# Residue Replacements in a Minibinder for a Haloferacales Leucine-Rich Repeat Protein

The surface covered by the binder was built from loops of the target, a BspA family leucine-rich repeat surface protein from Haloferacales. It was strongly polar, with arginines and acidic residues side by side, and among these charges lay a few flatter patches made of glycine, tryptophan, tyrosine and isoleucine. The binder was a three-helix minibinder of 63 residues.

Target sequence: MTDTVLLPANSSGLFKDGELQEHNFSNISFTEEDVGTDVSEFDLENADTSNVEDMSGMFSAERGEPTFDQSNPFDQDISGWDTSNVKDMGSMFRNAESFNQDIGGWDTSNVINMGGVFSWAESFNQDIGEWDTRNIKYMIQMFTGAESFNQDISGWDTSNVENMVSMFREAESFNQDISAWCVEKITQKPHRFDEYARFDGVDAKQPNWGEPC

Starting binder sequence: MKYPNKPNLTDREYDDLVLDAFQAAIKEFMDYKKEVSKEVSDSEEFDAKIEQEAYKLLDEKLQ

In the starting design, helix 1 of the binder carried most of the interface. Its Asp11 and Asp15 formed salt bridges with target Arg169 and Arg192, and its Asp16 did so with target Arg63 and Arg94. Binder Leu19 and Phe22 packed on target Gly116 and Ile140. From helix 2, binder Ile26 and Met30 reached target Asn113, Tyr138 and Ile112, while helix 3 contributed Asp47, close to target Lys137.

Structures and outcomes alike were computed, not measured: each effect came from comparing how a structure prediction model scored the interface with and without the replacement. Each trial was compared with the template, the best design up to that point.

## 1. K33V

The first trial made the replacement K33V in helix 2 of the starting design. Predicted affinity increased, and the variant became the template. Lys33 had only grazed target Ile112; Val33 lay loosely near target Asn163 and Val165. The modelled pose shifted, and binder Phe22 gained packing on target Asn113, Gly115 and Tyr138, while Asp11 lost its salt bridge with Arg192. A small, uncharged side chain probably suited this edge better than a lysine, although the shift in pose makes the gain hard to assign to local contacts.

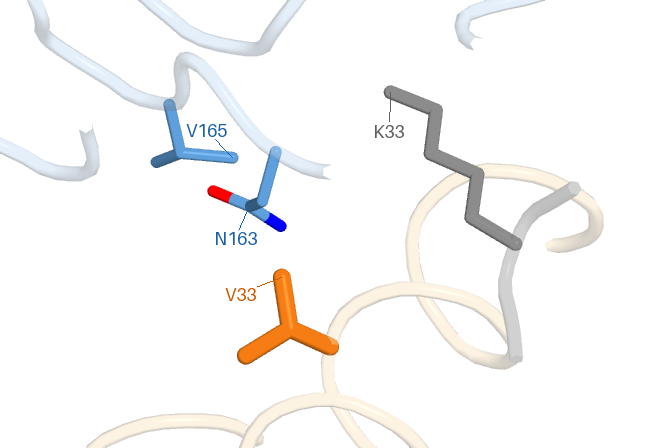
Close-up of K33V, with the old binder laid onto the new pose: the old side chain is gray, the new one orange, and target residues Asn163 and Val165 are blue. Each close-up shows one of several predicted models, with close polar atoms joined by dashes; the discussion ignores those that don't recur across predictions.

## 2. D15H and D16L

Two neighbouring acids in helix 1 were replaced together, D15H and D16L. The pair was predicted to be very harmful, and the template was kept. In the template, Asp15 formed a salt bridge with target Arg169 and a hydrogen bond with Trp120, and its backbone bonded to Gln141. Asp16 formed salt bridges with target Arg63 and Arg94. The variant gave no reliable pose, so its new contacts cannot be read. The loss of negative charge facing three arginines is a likely cause, but the trial does not separate the two positions.

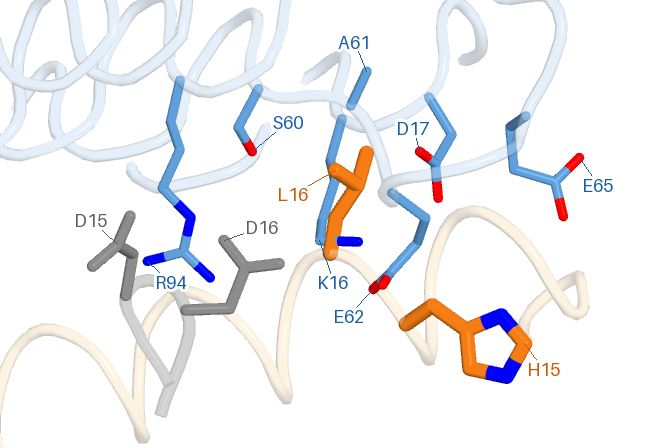
Close-up of D15H and D16L, with the variant laid onto the earlier design's pose, near target residues Lys16, Glu62 and Arg94.

## 3. K38E

Near the end of helix 2, the replacement K38E reversed a charge. Predicted binding was essentially unchanged, and the template stayed as it was. Both Lys38 and Glu38 made only marginal contact with target Gln188. Because glutamine is neutral, it probably had little preference for either charge.

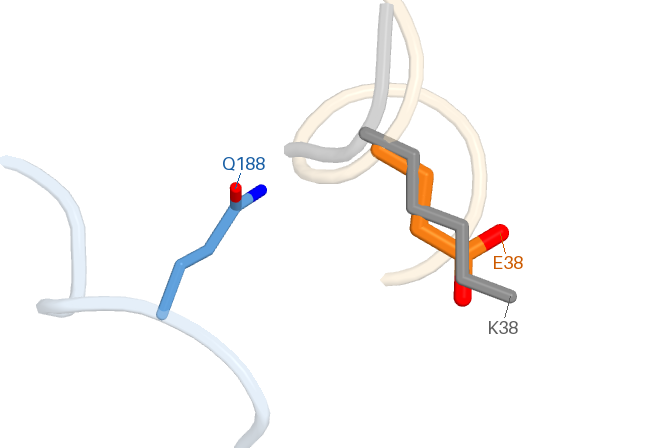
Close-up of K38E, with target residue Gln188.

## 4. S37Y

This trial introduced a large aromatic residue late in helix 2 through the replacement S37Y. It was predicted to diminish binding severely, and the template was retained. The backbone of residue 37 kept its hydrogen bond to target Gln188. The tyrosine side chain even added packing on Gln188 and hydrogen bonds to the backbone of Gln188 and Lys189. Elsewhere, binder Phe22 lost its packing on target Gly115. The contacts gained do not explain so large a drop; the bulk of tyrosine may have been poorly accommodated where serine had fitted.

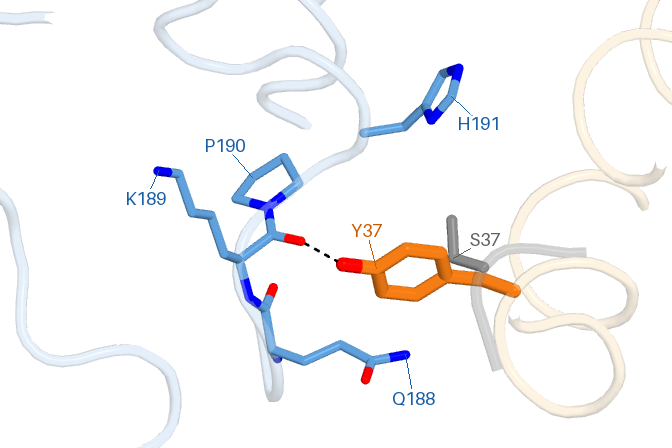
Close-up of S37Y, with target residues Gln188, Lys189, Pro190 and His191.

## 5. V33L and K38T

Two helix 2 positions changed together, V33L and K38T. Predicted affinity decreased plainly, and the template was not updated. Neither new side chain kept a steady contact with the target, though both old ones had made only light contact. The pose shifted: binder Tyr3 gained packing on target Val165 and His191, and Asp11 regained a salt bridge with Arg192, but Phe22 lost Asn113, Gly115 and Tyr138. The loss of that aromatic packing may account for the decline, which cannot be assigned to either replacement alone.

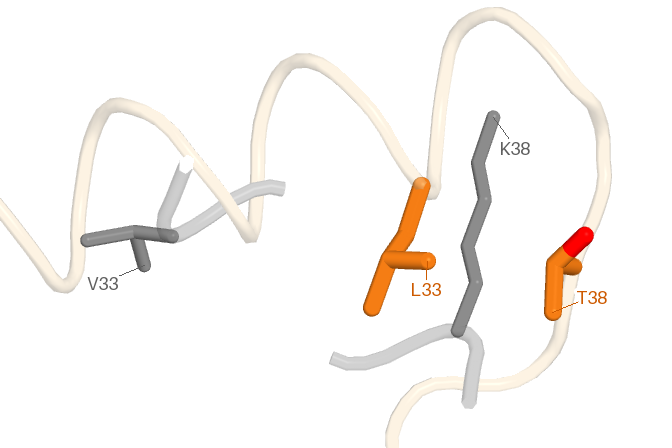
Close-up of V33L and K38T, with the old binder laid onto the new pose and no target residue close enough to be drawn.

## 6. P4K and D15N

The next pair joined P4K, in the N-terminal loop, with D15N in helix 1. Predicted binding was clearly reduced, and the template remained in place. Residue 4 had no steady target contact before or after. Asn15 kept a hydrogen bond to target Arg169 and packed on Gln141, but the salt bridge with Arg169, the hydrogen bond with Trp120 and the backbone bond to Gln141 were gone. Asparagine is close to aspartate in size but lacks its charge, which suggests that the charge mattered, though P4K was not tested separately.

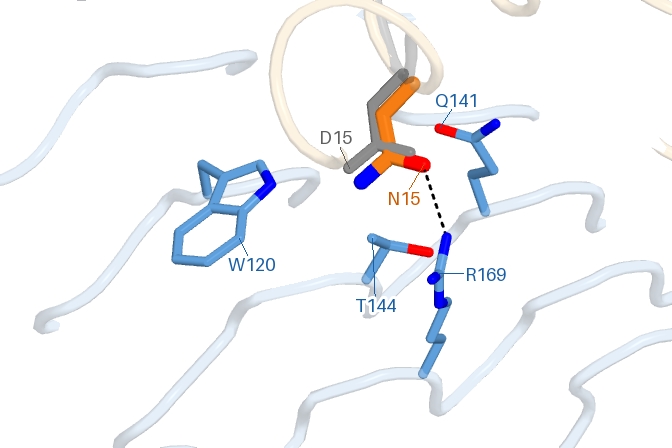
Close-up of D15N, with target residues Trp120, Gln141, Thr144 and Arg169.

## 7. L19F and D47N

Here L19F in helix 1 was combined with D47N in helix 3. The combination was predicted to be very harmful, and the template was unchanged. Leu19 had packed on target Arg94, Gly116 and Gln141; Phe19 kept these and added Ser91, Gly115 and Ile140. Asp47 had formed a salt bridge with target Arg192 and a hydrogen bond with His191, whereas Asn47 packed on Glu162 instead. The pose also moved, and Phe22 lost Asn113, Gly115 and Tyr138. More contact at residue 19 therefore did not compensate for the losses elsewhere, perhaps because phenylalanine was too large for the site. The two effects remain unseparated.

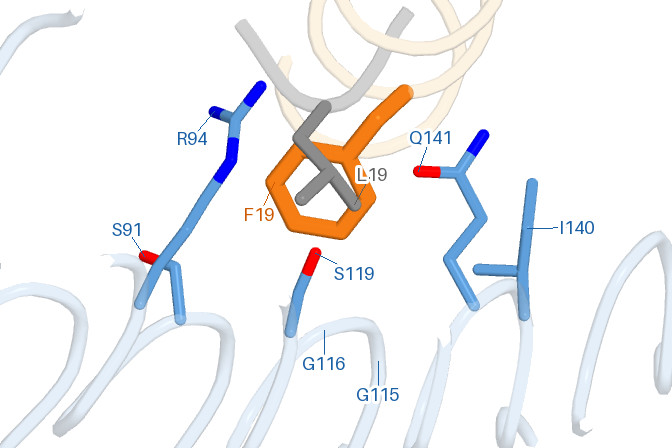
Close-up of L19F, with target residues Ser91, Arg94, Gly116, Ile140 and Gln141 among those drawn.

## 8. R12Y and E13Q

Adjacent charged residues at the start of helix 1 were replaced by R12Y and E13Q. Predicted affinity decreased greatly, and the template was kept. Arg12 had formed a salt bridge with target Glu122 and a hydrogen bond with Asn95, and had packed on Arg63 and Trp120; Glu13 had only brushed Arg63. No trustworthy pose was obtained for the variant. Tyrosine cannot replace the positive charge facing Glu122, a plausible contribution to the loss, but E13Q may also have played a part.

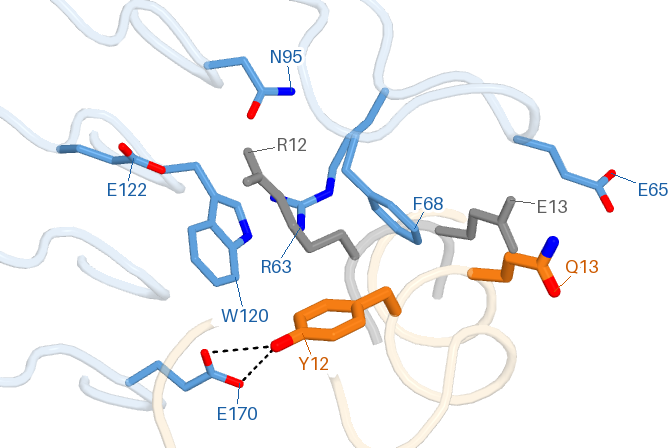
Close-up of R12Y and E13Q, with target residues Arg63, Asn95, Trp120 and Glu122 among those drawn.

## 9. I26L

In helix 2, the replacement I26L exchanged one aliphatic residue for another of equal size. It was nevertheless predicted to diminish binding severely, and the template stood. Ile26 had packed on target Tyr138, but the variant yielded no dependable pose. Since the two side chains match in size and polarity, the contacts do not explain the result; a sensitivity to side-chain shape is possible.

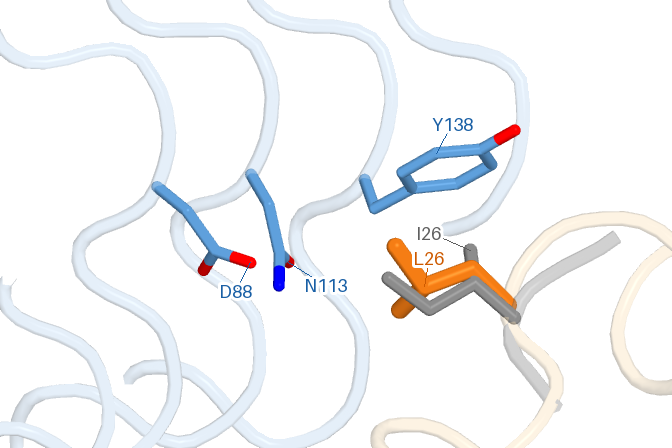
Close-up of I26L, with target residues Asp88, Asn113 and Tyr138.

## 10. D16T and F22N

This trial paired two helix 1 replacements, D16T and F22N. Predicted binding was plainly reduced, and the template was not replaced. Asp16 lost its salt bridges with target Arg63 and Arg94, leaving Thr16 packed on Arg63. Phe22 had packed on target Asn113, Gly115, Tyr138 and Ile140, while Asn22 only skimmed Asn113 and Ile140. A new salt bridge between binder Lys2 and target Glu62 did not offset this. Loss of charge at one position and of an aromatic ring at the other both fit the decline, in unknown proportion.

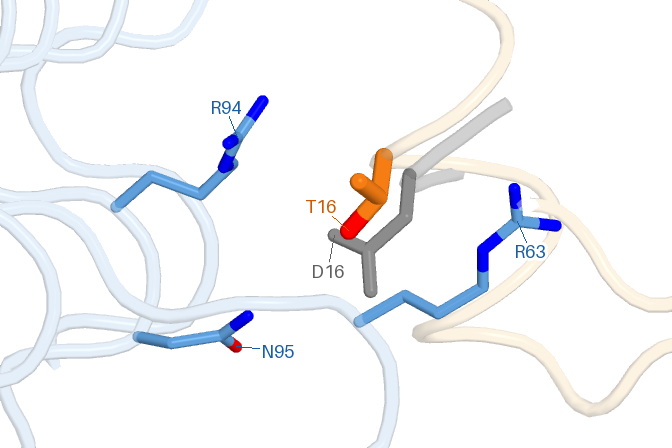
Close-up of D16T, with target residues Arg63, Arg94 and Asn95.

## 11. L19N

At residue 19 of helix 1, L19N was tested alone. It was predicted to be very harmful, and the template was retained. Asn19 still packed on target Arg94 and gained a hydrogen bond to Ser91, but the packing on Gly116 and Gln141 was lost. Nearby, binder Val18 gained packing on Gln141, and Gln23 exchanged a hydrogen bond with Asp88 for one with Ser91. A polar side chain was probably a poor substitute for leucine's apolar packing.

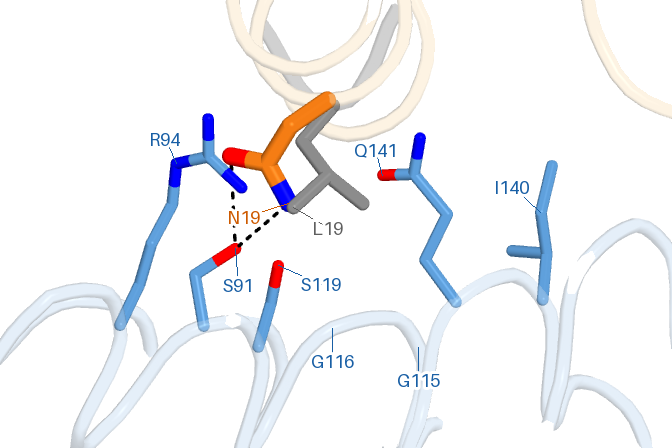
Close-up of L19N, with target residues Ser91, Arg94, Gly116 and Gln141 among those drawn.

## 12. M30L

Helix 2 was altered again by the single replacement M30L. Predicted affinity decreased greatly, and the template was kept. Both Met30 and Leu30 packed on target Tyr138 and Asn163, and binder Asp11 even gained a salt bridge with Arg192. The listed contacts therefore give no explanation for the loss.

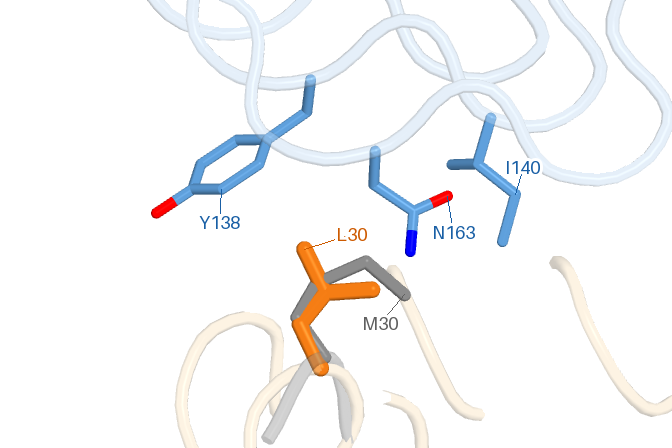
Close-up of M30L, with target residues Tyr138, Ile140 and Asn163.

## 13. V33I

V33I enlarged the valine in helix 2 by one carbon. The replacement was predicted to be harmful, to a plain but not extreme degree, and the template stayed. Ile33 kept the light contacts with target Asn163 and Val165 and added another with Ile140. Binder Lys2 also came close to target Lys16 and Arg94, all positively charged. That repulsion may have contributed; the contacts at residue 33 itself show no clear fault.

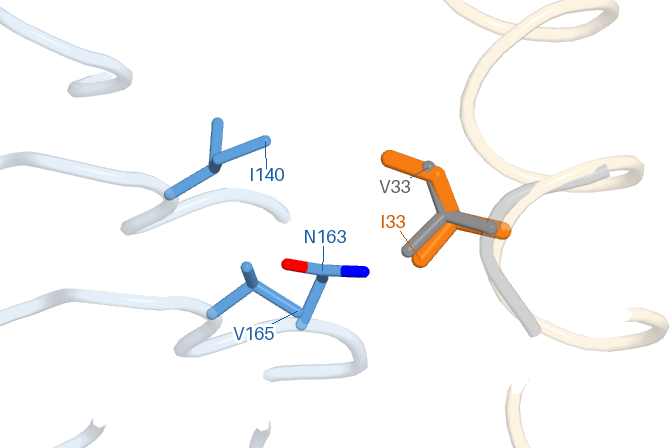
Close-up of V33I, with target residues Ile140, Asn163 and Val165.

## 14. D11K and S43D

Here D11K in helix 1 was joined by S43D in helix 3. Predicted binding was improved, and the double variant became the new template. Asp11 had sat near target Glu170, a like charge; Lys11 formed a salt bridge with Glu170, although it also lay near Arg169. Ser43 had a hydrogen bond with target Arg192, while Asp43 formed a salt bridge with it and both packed on and bonded to His191, despite nearby Glu195. There were costs: Arg12 lost its hydrogen bond to Asn95, and Asp16 lost its salt bridge with Arg63. Better charge pairing at both positions is a reasonable explanation, but their shares are unknown.

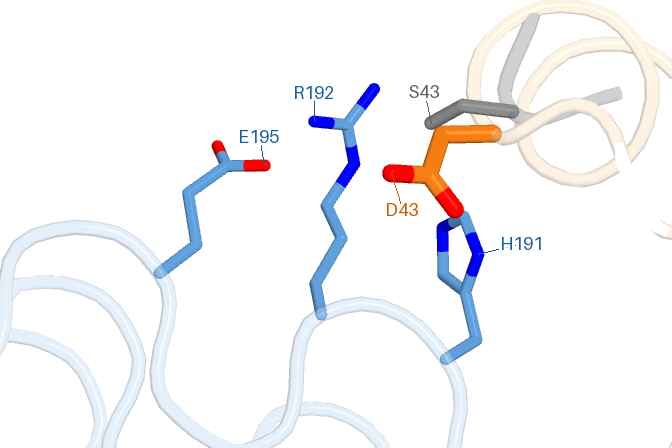
Close-up of S43D, with target residues His191, Arg192 and Glu195.

## 15. L17Q and F46L

With the updated template, L17Q in helix 1 was combined with F46L in helix 3. The pair was predicted to diminish binding severely, and the template was unchanged. Leu17 had barely met target Arg63, whereas Phe46 had packed on His191. The variant had no reliable pose. Loss of the aromatic ring beside His191 may have contributed, but L17Q cannot be excluded as a cause.

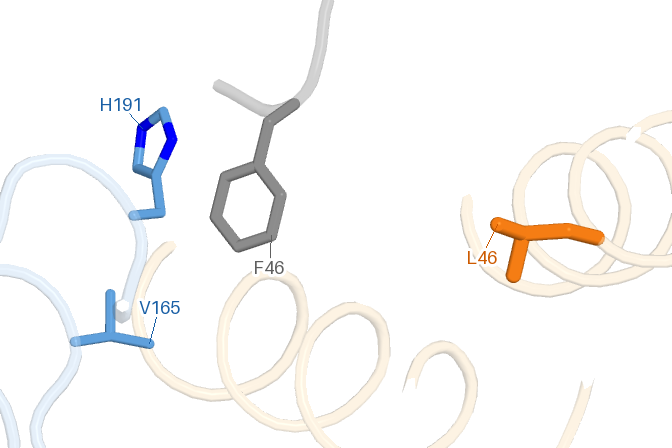
Close-up of F46L, with the variant laid onto the earlier design's pose, near target residues Val165 and His191.

## 16. E13S and F46N

E13S in helix 1 and F46N in helix 3 were introduced together. Predicted affinity decreased greatly, and the template was kept. Glu13 had lain at the margin of target Arg63 and Gly64, and Phe46 had packed on His191. Again no credible pose emerged. The loss of a large aromatic side chain at residue 46 is consistent with the result, without proving which replacement was responsible.

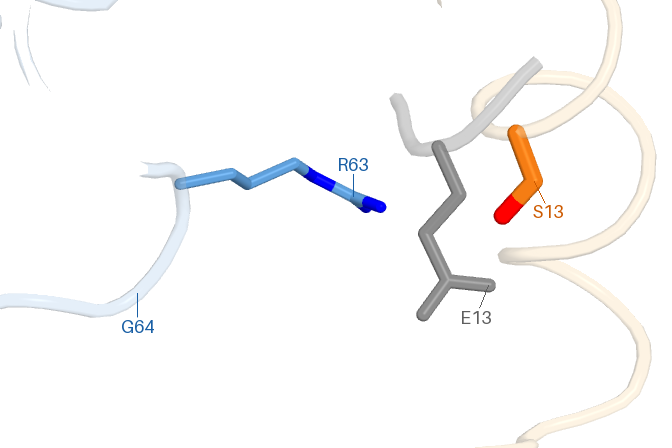
Close-up of E13S, with target residues Arg63 and Gly64.

## The best design

The best design was the one reached with D11K and S43D, which also carried K33V. Its predicted binding was far better than that of the starting design, and its modelled interface was confident.

Final binder sequence: MKYPNKPNLTKREYDDLVLDAFQAAIKEFMDYVKEVSKEVSDDEEFDAKIEQEAYKLLDEKLQ

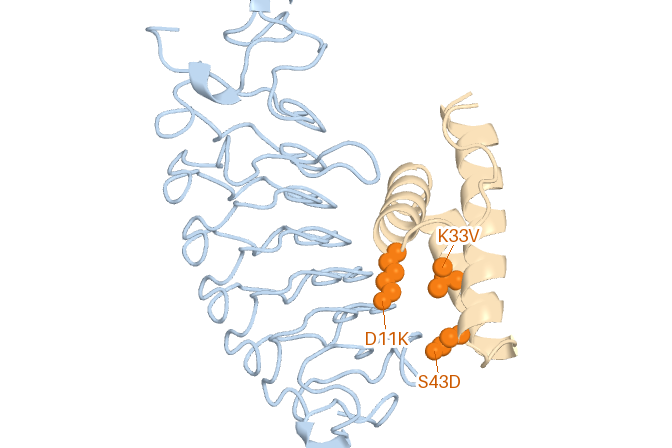
The whole final complex, with the target in pale blue, the binder in pale orange and the side chains that differ from the start as orange spheres.

## What this target wants from a binder

The predictions favor a binder whose charges are matched, residue by residue, to the target's mixed surface. Acids at binder positions 15 and 16 suited target Arg169 and Arg94, and every variant lacking one or both was predicted to be worse, though always in company with another change. Asp43 and Asp47 faced Arg192 and His191, Arg12 faced Glu122, and Lys11 faced Glu170; the evidence for each also came from paired replacements.

Between these charges, the predictions favor apolar side chains of a particular size and shape. Leucine at residue 19 had the clearest support, since asparagine alone was far worse and phenylalanine, tested with D47N, was no better. Isoleucine at 26 and methionine at 30 were preferred to leucine, for reasons the contacts do not reveal. Aromatic residues at 22 and 46 appeared valuable, with the same doubt about paired changes. Valine was favored at residue 33 over lysine and isoleucine, and probably over leucine.

What the predictions advise against is removing acids that face arginines, placing polar groups in the apolar patches, or adding bulk at residue 37, where serine was much preferred to tyrosine. Residue 38 tolerated a reversal of charge and seems the freer position. Extra contacts alone were a poor guide, since several variants gained them and were still predicted to bind less well.